# Editing a minibinder against a Staphylococcus phage head-tail adapter protein

The surface this binder covers on its target, a Staphylococcus phage head-tail adapter protein, runs from an acidic loop, across strands and a tyrosine-bearing loop, to the side of a helix. The binder has 63 residues and forms two helices joined by a loop.

Target sequence: MQFKNFNTYLTFYDMVKTGPYPDDLEEKEVYSCKVEKYDNSIKDRQVLTTNGKTQGFTFIMRDAQRQFIPSYQHTIKVKDYRFETQLFNIYDIRFDKPKAGYITVVVAENEQT

Starting binder: SPEDEIRELERELARVIGMIMDILNNGPKGSPRSKRLLTRLGNMAYRDFFAIQRRKAELAAAQ

Here is the predicted structure of the unmutated complex.
Amino acid sequence: MQFKNFNTYLTFYDMVKTGPYPDDLEEKEVYSCKVEKYDNSIKDRQVLTTNGKTQGFTFIMRDAQRQFIPSYQHTIKVKDYRFETQLFNIYDIRFDKPKAGYITVVVAENEQT
Amino acid sequence: SPEDEIRELERELARVIGMIMDILNNGPKGSPRSKRLLTRLGNMAYRDFFAIQRRKAELAAAQ
Repeated sequence: MQFKNFNTYLTFYDMVKTGPYPDDLEEKEVYSCKVEKYDNSIKDRQVLTTNGKTQGFTFIMRDAQRQFIPSYQHTIKVKDYRFETQLFNIYDIRFDKPKAGYITVVVAENEQT
Repeated sequence: SPEDEIRELERELARVIGMIMDILNNGPKGSPRSKRLLTRLGNMAYRDFFAIQRRKAELAAAQ
């Protein structure tokens, strides 16, 4: 597989407590990077649809090693005027895929309650 | 190891549920901010549960 460009900019967030009240919670930016974005595979779309998720994408990022490790607690915003208010949840993290030094991440937004 | 990853995900799920319960029990009633937070936290908890379920299925398949 040849990667053309890591041309999509996205930001990882963590939900952190910022004060003493129960709703003193904020999404804090913890990492940003350029990634290569893809449509979810047929298999991944089937898994997400079974769990009520219909909108999402897959991306490939370079492994930042000790600087940042993606985890399921993180949420994603894409730097794109079309989706700037949309948060995406991580549904799968595949280390060293498609090859060593890269991480593939599957995300989706659940717009149902 | 897969077992360690499940344990970490269960800790994360417990953390998120704790925040949800704190808002429900001790937070302001009818607050639009609290409603948006509960929606986001609920989606995170559902995702954590899904990731745990997936990992447990992977362990079962590896036997």

All structures and outcomes here are computed predictions, unverified by experiment. Every edit is made in the binder, and each variant is compared with the best design so far.

## Variant 1

Problem: Identify the impact on binding of glycine 27 to tyrosine, tyrosine 46 to leucine and arginine 54 to glutamate.

Solution: Predicted binding strength decreases sharply. Binder Arg54 originally forms a salt bridge with target Asp92, while Gly27 and Tyr46 only graze the target. The variant cannot be placed reliably. Repulsion between glutamate and Asp92 is a plausible cause, though no edit is tested alone. The starting design stays.

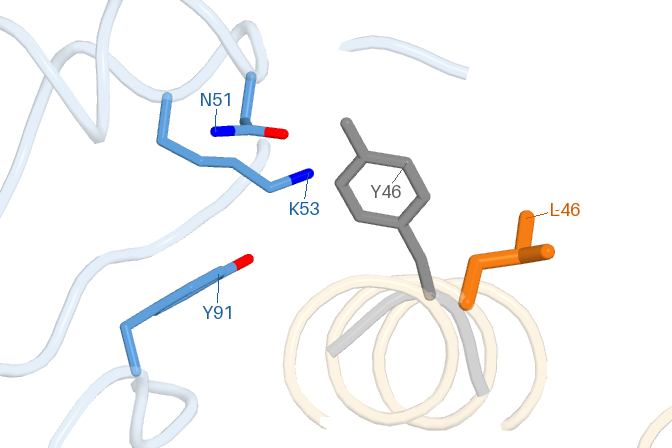
Tyrosine 46 to leucine is overlaid on the earlier pose near target Asn51, Lys53 and Tyr91, with the old side chain gray, the new one orange and target residues blue. In every panel, a dashed line is a polar contact in that particular model; some don't hold up in repeat predictions, and the text doesn't count them.

## Variant 2

Problem: With leucine 9 to lysine and glycine 27 to glutamate, does the binder become less sticky?

Solution: Yes, it is predicted to be less sticky. Binder Leu9 rests against target Tyr72, and binder Gly27 skims target Pro22. The new arrangement is uncertain, but the edits may spoil a hydrophobic contact and bring negative charge toward the acidic loop. Neither is kept.

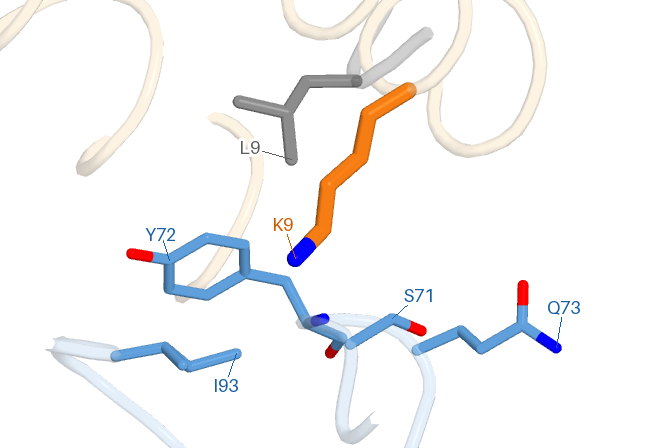
Leucine 9 to lysine is overlaid on the earlier pose near target Tyr72 and Ile93.

## Variant 3

Problem: Do glutamate 12 to glutamine and lysine 35 to glutamate weaken or strengthen binding?

Solution: They greatly strengthen predicted binding. Where binder Glu12 lies against target Gln73, neutral Gln12 makes a backbone hydrogen bond with it. Binder Val16 and Met44 gain packing against target Gln73 and Met15, respectively, while binder Phe50 eases off target Asn51. Position 35 has no lasting contact before or after, although its charge reversal could still matter. Both edits carry forward.

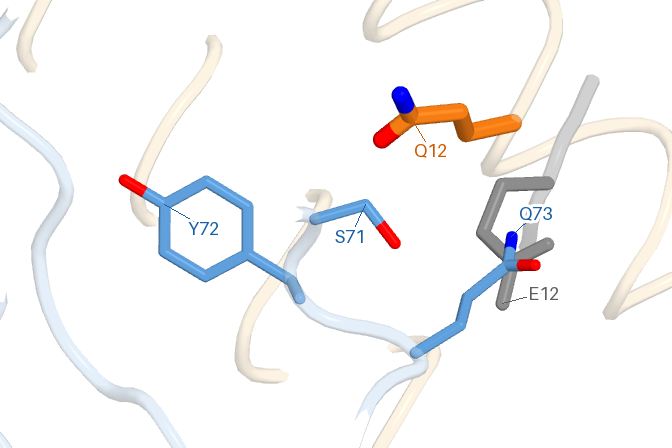
Glutamate 12 to glutamine appears with target Ser71, Tyr72 and Gln73.

## Variant 4

Problem: What would you expect from leucine 37 to arginine, arginine 40 to leucine and tyrosine 46 to serine?

Solution: Expect much weaker binding. On the binder's second helix, Leu37 nestles against target Met15, Asp23 and Leu25, Arg40 forms a salt bridge with target Glu27, and Tyr46 meets target Asn51. No dependable pose emerges, perhaps because charge and hydrophobicity are now mismatched at positions 37 and 40. The edits are dropped.

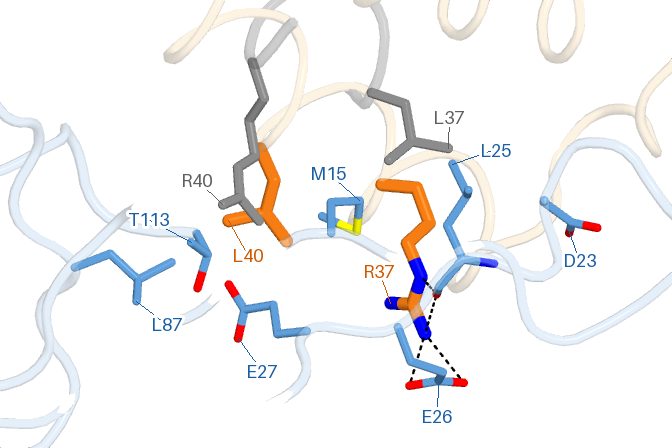
Leucine 37 to arginine and arginine 40 to leucine appear with target Met15, Leu25 and Glu27.

## Variant 5

Problem: Do aspartate 48 to asparagine and alanine 51 to leucine reduce binding?

Solution: Yes, computed binding falls steeply. Binder position 48 loses its faint contact with target Tyr72 and Gln73. Leu51 keeps alanine's contact with Tyr72 and also reaches target Tyr91, but the contacts gained in variant 3 disappear, and binder Glu5 approaches the like-charged target Asp92. The extra bulk may shift the binder. Neither edit stays.

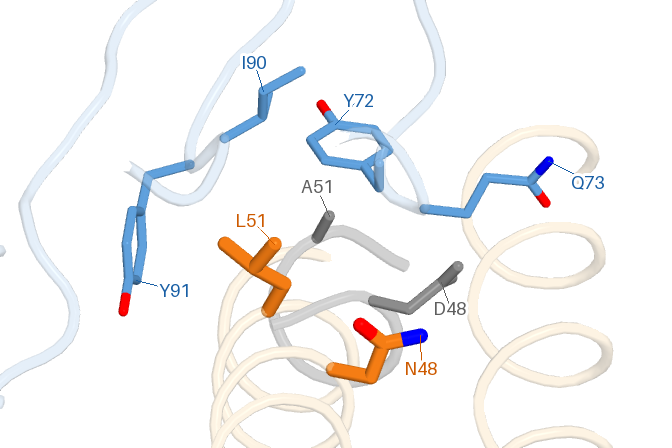
Alanine 51 to leucine and aspartate 48 to asparagine appear with target Tyr72, Gln73 and Tyr91.

## Variant 6

Problem: Can I order aspartate 22 to alanine with methionine 44 to glutamate without losing binding?

Solution: No, binding is predicted to drop a great deal. Binder Asp22 leans on target Pro22, and binder Met44 on target Met15 and Gln73. The variant's placement is unresolved, but a carboxylate plausibly suits the spot beside Met15 less than a flexible, nonpolar chain does. Both edits are discarded.

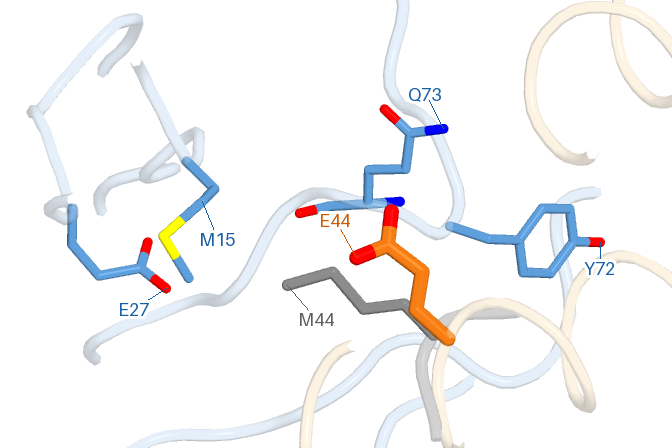
Methionine 44 to glutamate is overlaid on the earlier pose near target Met15, Glu27 and Gln73.

## Variant 7

Problem: Identify the impact of leucine 9 to valine, arginine 33 to valine and arginine 40 to glutamine.

Solution: Modelled binding strength decreases greatly. Binder Arg33 hydrogen bonds to the backbone of target Asp23 and Leu25, which a valine side chain cannot do. Gln40 lacks the charge to pair with target Glu27, and Val9 has less reach toward target Tyr72. Any of these may contribute, and no clear pose separates them. None is kept.

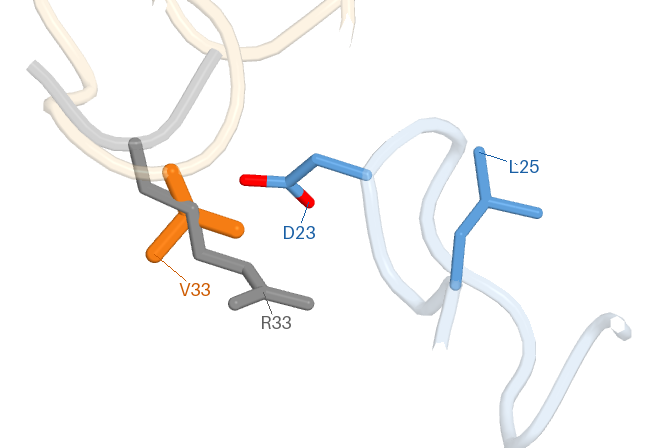
Arginine 33 to valine is overlaid on the earlier pose near target Asp23 and Leu25.

## Variant 8

Problem: With glutamate 5 to lysine and arginine 47 to glutamine, does the binder become less sticky?

Solution: Yes, far less sticky in the prediction. Binder Arg47 hydrogen bonds to the backbone of target Tyr72 and Ile90. Gln47 preserves the packing against target Asn89 and Tyr91 but bonds to Tyr91 and Asn110 instead, possibly a poor exchange. Binder position 5 also leaves target Phe95 and merely brushes Ile93, so either edit may be responsible. Both are set aside.

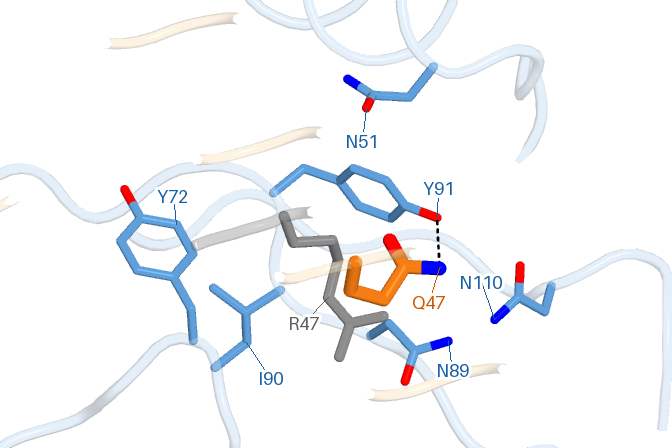
Arginine 47 to glutamine appears with target Tyr72, Ile90, Tyr91 and Asn110.

## Variant 9

Problem: Do glutamine 12 to threonine and serine 34 to lysine weaken or strengthen binding?

Solution: They greatly weaken predicted binding. Binder Gln12 has its backbone hydrogen bond with target Gln73, while binder Ser34 just reaches target Asp23. The new contacts are uncertain. Short, branched threonine may suit this helical site poorly, but the lysine could also contribute. Neither carries forward.

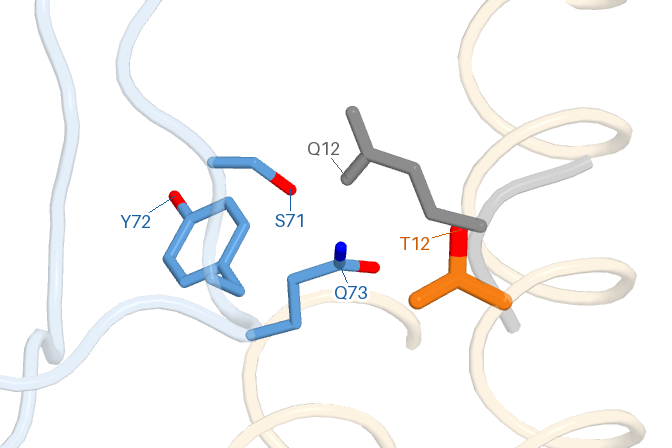
Glutamine 12 to threonine appears with target Ser71, Tyr72 and Gln73.

## Variant 10

Problem: What would you expect leucine 13 to tyrosine and arginine 54 to lysine to do to binding, if anything?

Solution: Expect a large loss. Binder Arg54 lies against target Val47, hydrogen bonds to the Tyr91 backbone and forms a salt bridge with Asp92. Lysine only grazes Val47, suggesting that positive charge alone cannot replace arginine's broad guanidinium group. Binder position 13 also loses its light touch on target Gln73, and the contacts gained in variant 3 vanish. The edits are dropped.

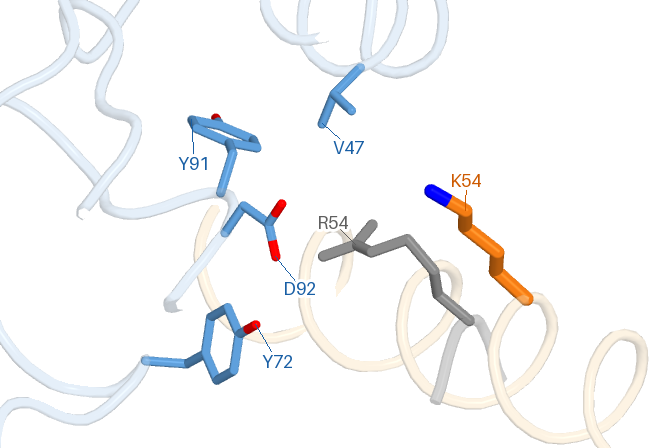
Arginine 54 to lysine appears with target Val47, Tyr91 and Asp92.

## Variant 11

Problem: Do leucine 37 to phenylalanine and tyrosine 46 to phenylalanine reduce binding?

Solution: Yes, they reduce computed binding. Binder Phe37 retains target Met15 and Leu25 but loses Asp23, and binder Phe46, lacking the hydroxyl, loosens from target Asn51. New packing between binder Leu41 and target Met15 apparently fails to compensate. Neither edit is kept.

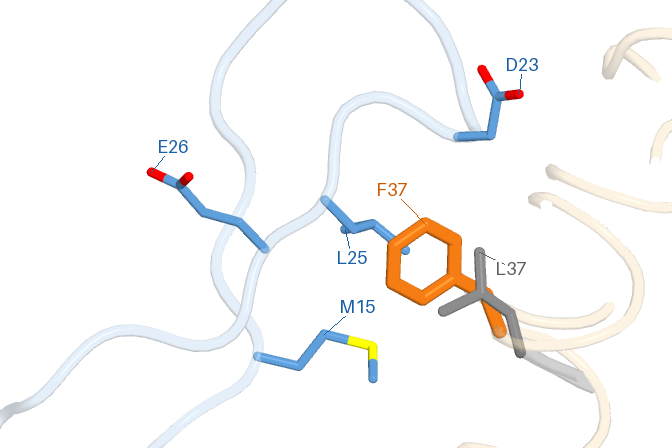
Leucine 37 to phenylalanine appears with target Met15, Asp23 and Leu25.

## Variant 12

Problem: Can I order glutamine 12 to threonine with aspartate 22 to leucine without losing binding?

Solution: No, predicted binding drops sharply. These first-helix positions normally meet target Gln73 and Pro22, respectively, and the variant finds no convincing placement. A second loss involving Thr12 casts suspicion on it, though it again comes with another edit. Both are discarded.

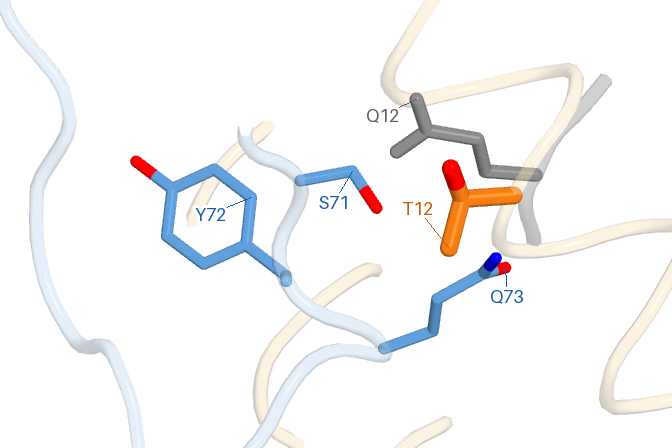
Glutamine 12 to threonine is drawn beside target Ser71, Tyr72 and Gln73.

## Variant 13

Problem: Identify the impact of arginine 15 to serine, proline 28 to arginine and phenylalanine 50 to leucine.

Solution: Predicted binding strength decreases. In the binder's loop, Arg28 replaces proline's packing against target Asp23 with a backbone hydrogen bond to it and salt bridges to Asp23 and Asp24. Binder Leu50 settles against target Thr50 and Asn51. However, binder position 15 loses its hydrogen bond to target Gln73, and variant 3's new contacts go as binder Gln12 shifts toward target Ser71 and Tyr72. The losses may outweigh the gains, and no edit stays.

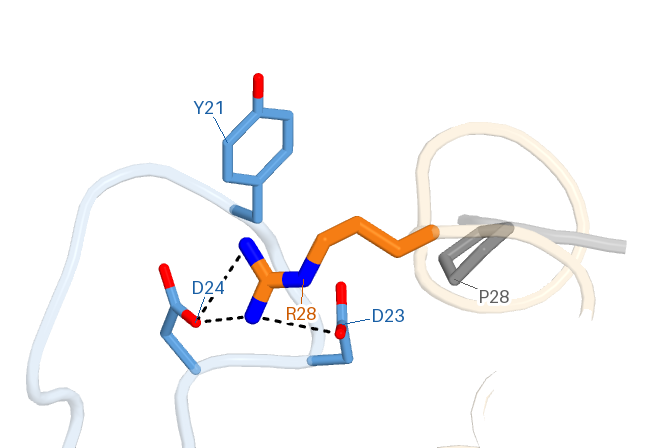
Proline 28 to arginine appears with target Tyr21, Asp23 and Asp24.

## Variant 14

Problem: With valine 16 to alanine and arginine 54 to tryptophan, does the binder become less sticky?

Solution: Yes, it is modelled as much less sticky. Binder Trp54 rests on target Thr50, giving up arginine's contacts with Val47, Tyr91 and Asp92. Binder positions 16 and 44 lose their packing against the target, and binder Glu5 nears the negative target Asp92. Both edits may help unseat the binder, and neither is retained.

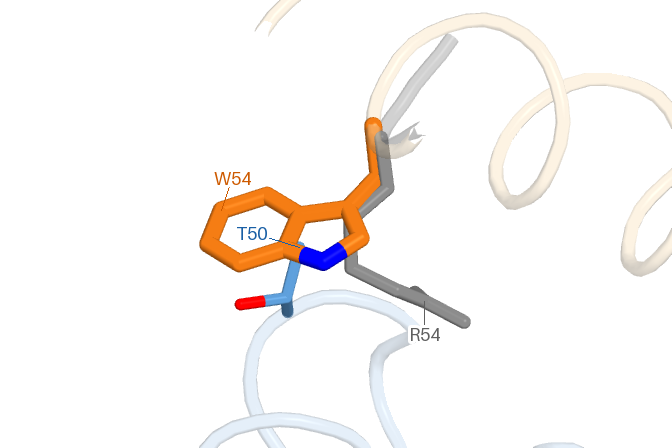
Arginine 54 to tryptophan appears near target Thr50, with the old binder overlaid on the new pose.

## Variant 15

Problem: Do glutamine 12 to leucine, isoleucine 23 to tyrosine and asparagine 26 to tyrosine weaken or strengthen binding?

Solution: They weaken computed binding severely. Binder Ile23 sits against target Pro22, which binder Asn26 lightly touches. Two aromatic rings might crowd that loop, while Leu12 removes a polar group beside target Gln73. Without a trustworthy pose, both ideas remain conjecture. The edits are dropped.

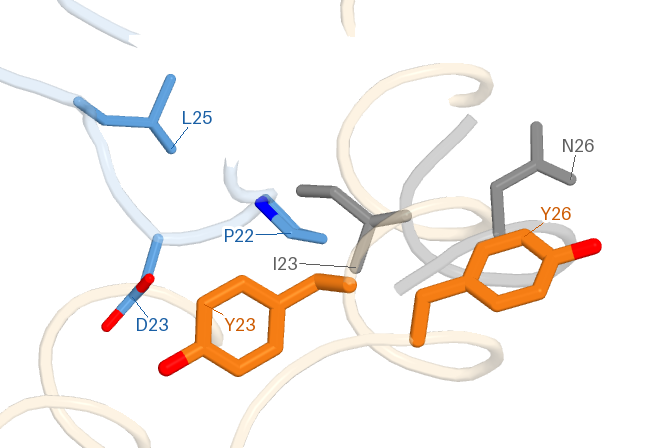
Isoleucine 23 to tyrosine and asparagine 26 to tyrosine appear with target Pro22, Asp23 and Leu25.

## Variant 16

Problem: What would you expect from glutamine 12 to asparagine and serine 34 to histidine?

Solution: Expect far weaker binding. Asparagine keeps the amide but has less reach toward target Gln73, and histidine adds bulk near target Asp23. The binder's position becomes uncertain, so contacts cannot tell which edit matters. Neither is kept.

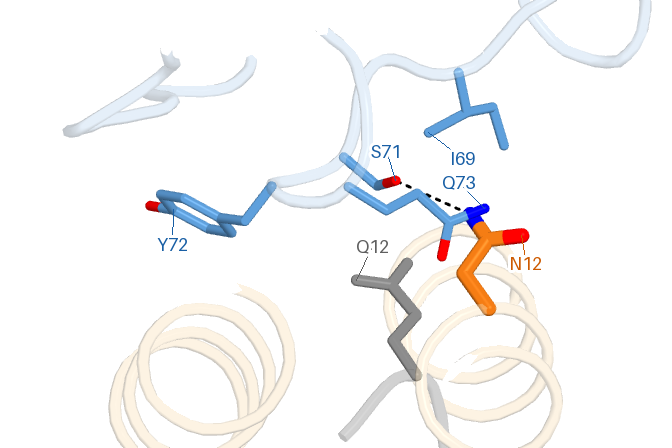
Glutamine 12 to asparagine appears with target Ile69, Ser71, Tyr72 and Gln73.

## Variant 17

Problem: Do arginine 15 to glutamate and isoleucine 23 to valine reduce binding?

Solution: Yes, they reduce predicted binding. Binder Val23 still meets target Pro22, whereas binder Glu15 loses arginine's hydrogen bond to target Gln73. Together with variant 13, this suggests that Arg15 is useful, although neither variant isolates it. Both edits are set aside.

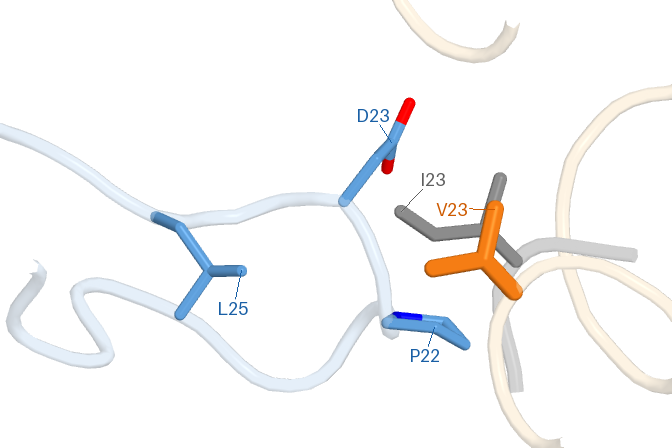
Isoleucine 23 to valine appears with target Pro22, Asp23 and Leu25.

## Variant 18

Problem: Can I order glutamate 8 to aspartate, aspartate 48 to tyrosine and lysine 56 to arginine without losing binding?

Solution: Yes, binding is predicted to improve greatly. Binder Asp48 only skims target Tyr72 and Gln73, but Tyr48 lies against Tyr72 and hydrogen bonds to target Ser71. Binder positions 8 and 56 make no lasting contact before or after, so tyrosine is the likeliest contributor, though untested alone. The contacts gained in variant 3 disappear here too, so their loss need not be damaging. All three edits carry forward.

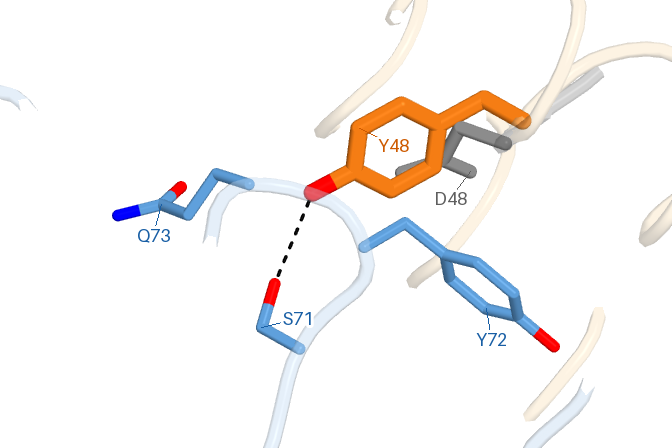
Aspartate 48 to tyrosine appears with target Ser71, Tyr72 and Gln73.

## The final design

Variant 18 is the best overall, with a confidently modelled interface and far better predicted binding than the start. It combines glutamate 8 to aspartate, glutamate 12 to glutamine, lysine 35 to glutamate, aspartate 48 to tyrosine and lysine 56 to arginine.

Final binder: SPEDEIRDLERQLARVIGMIMDILNNGPKGSPRSERLLTRLGNMAYRYFFAIQRRRAELAAAQ

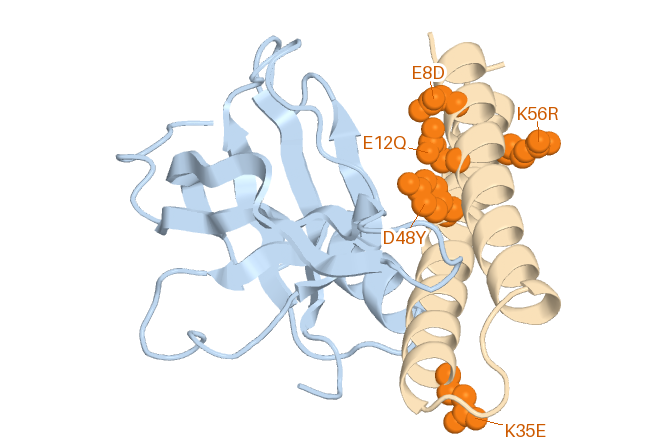
The final complex shows the target in pale blue and the binder in pale orange, with side chains that differ from the start as orange spheres.

## What this target wants

Because every variant combines edits, preferences at single positions are inferences. The predictions favor arginines along the binder's second helix: Arg33 for target Glu26 and the backbone of Asp23 and Leu25, Arg40 for target Glu27, Arg47 for the backbone of target Tyr72 and Ile90, and Arg54 and Arg55 for target Asp92.

Around target Tyr72, they favor a hydrophobic binder Leu9, a small Ala51 and an aromatic Tyr48 that can also hydrogen bond. Near target Gln73, they favor binder Arg15, nonpolar Met44 and Gln12, although the final contacts do not explain that glutamine. Along target Pro22 to Leu25, binder Met19, Asp22, Ile23, Pro28 and Leu37 supply mostly nonpolar packing.

The predictions disfavor variants that replace the contacting arginines, even with lysine, put charge at binder positions 9, 37 or 44, shorten Gln12, or add bulk at positions 23 and 51.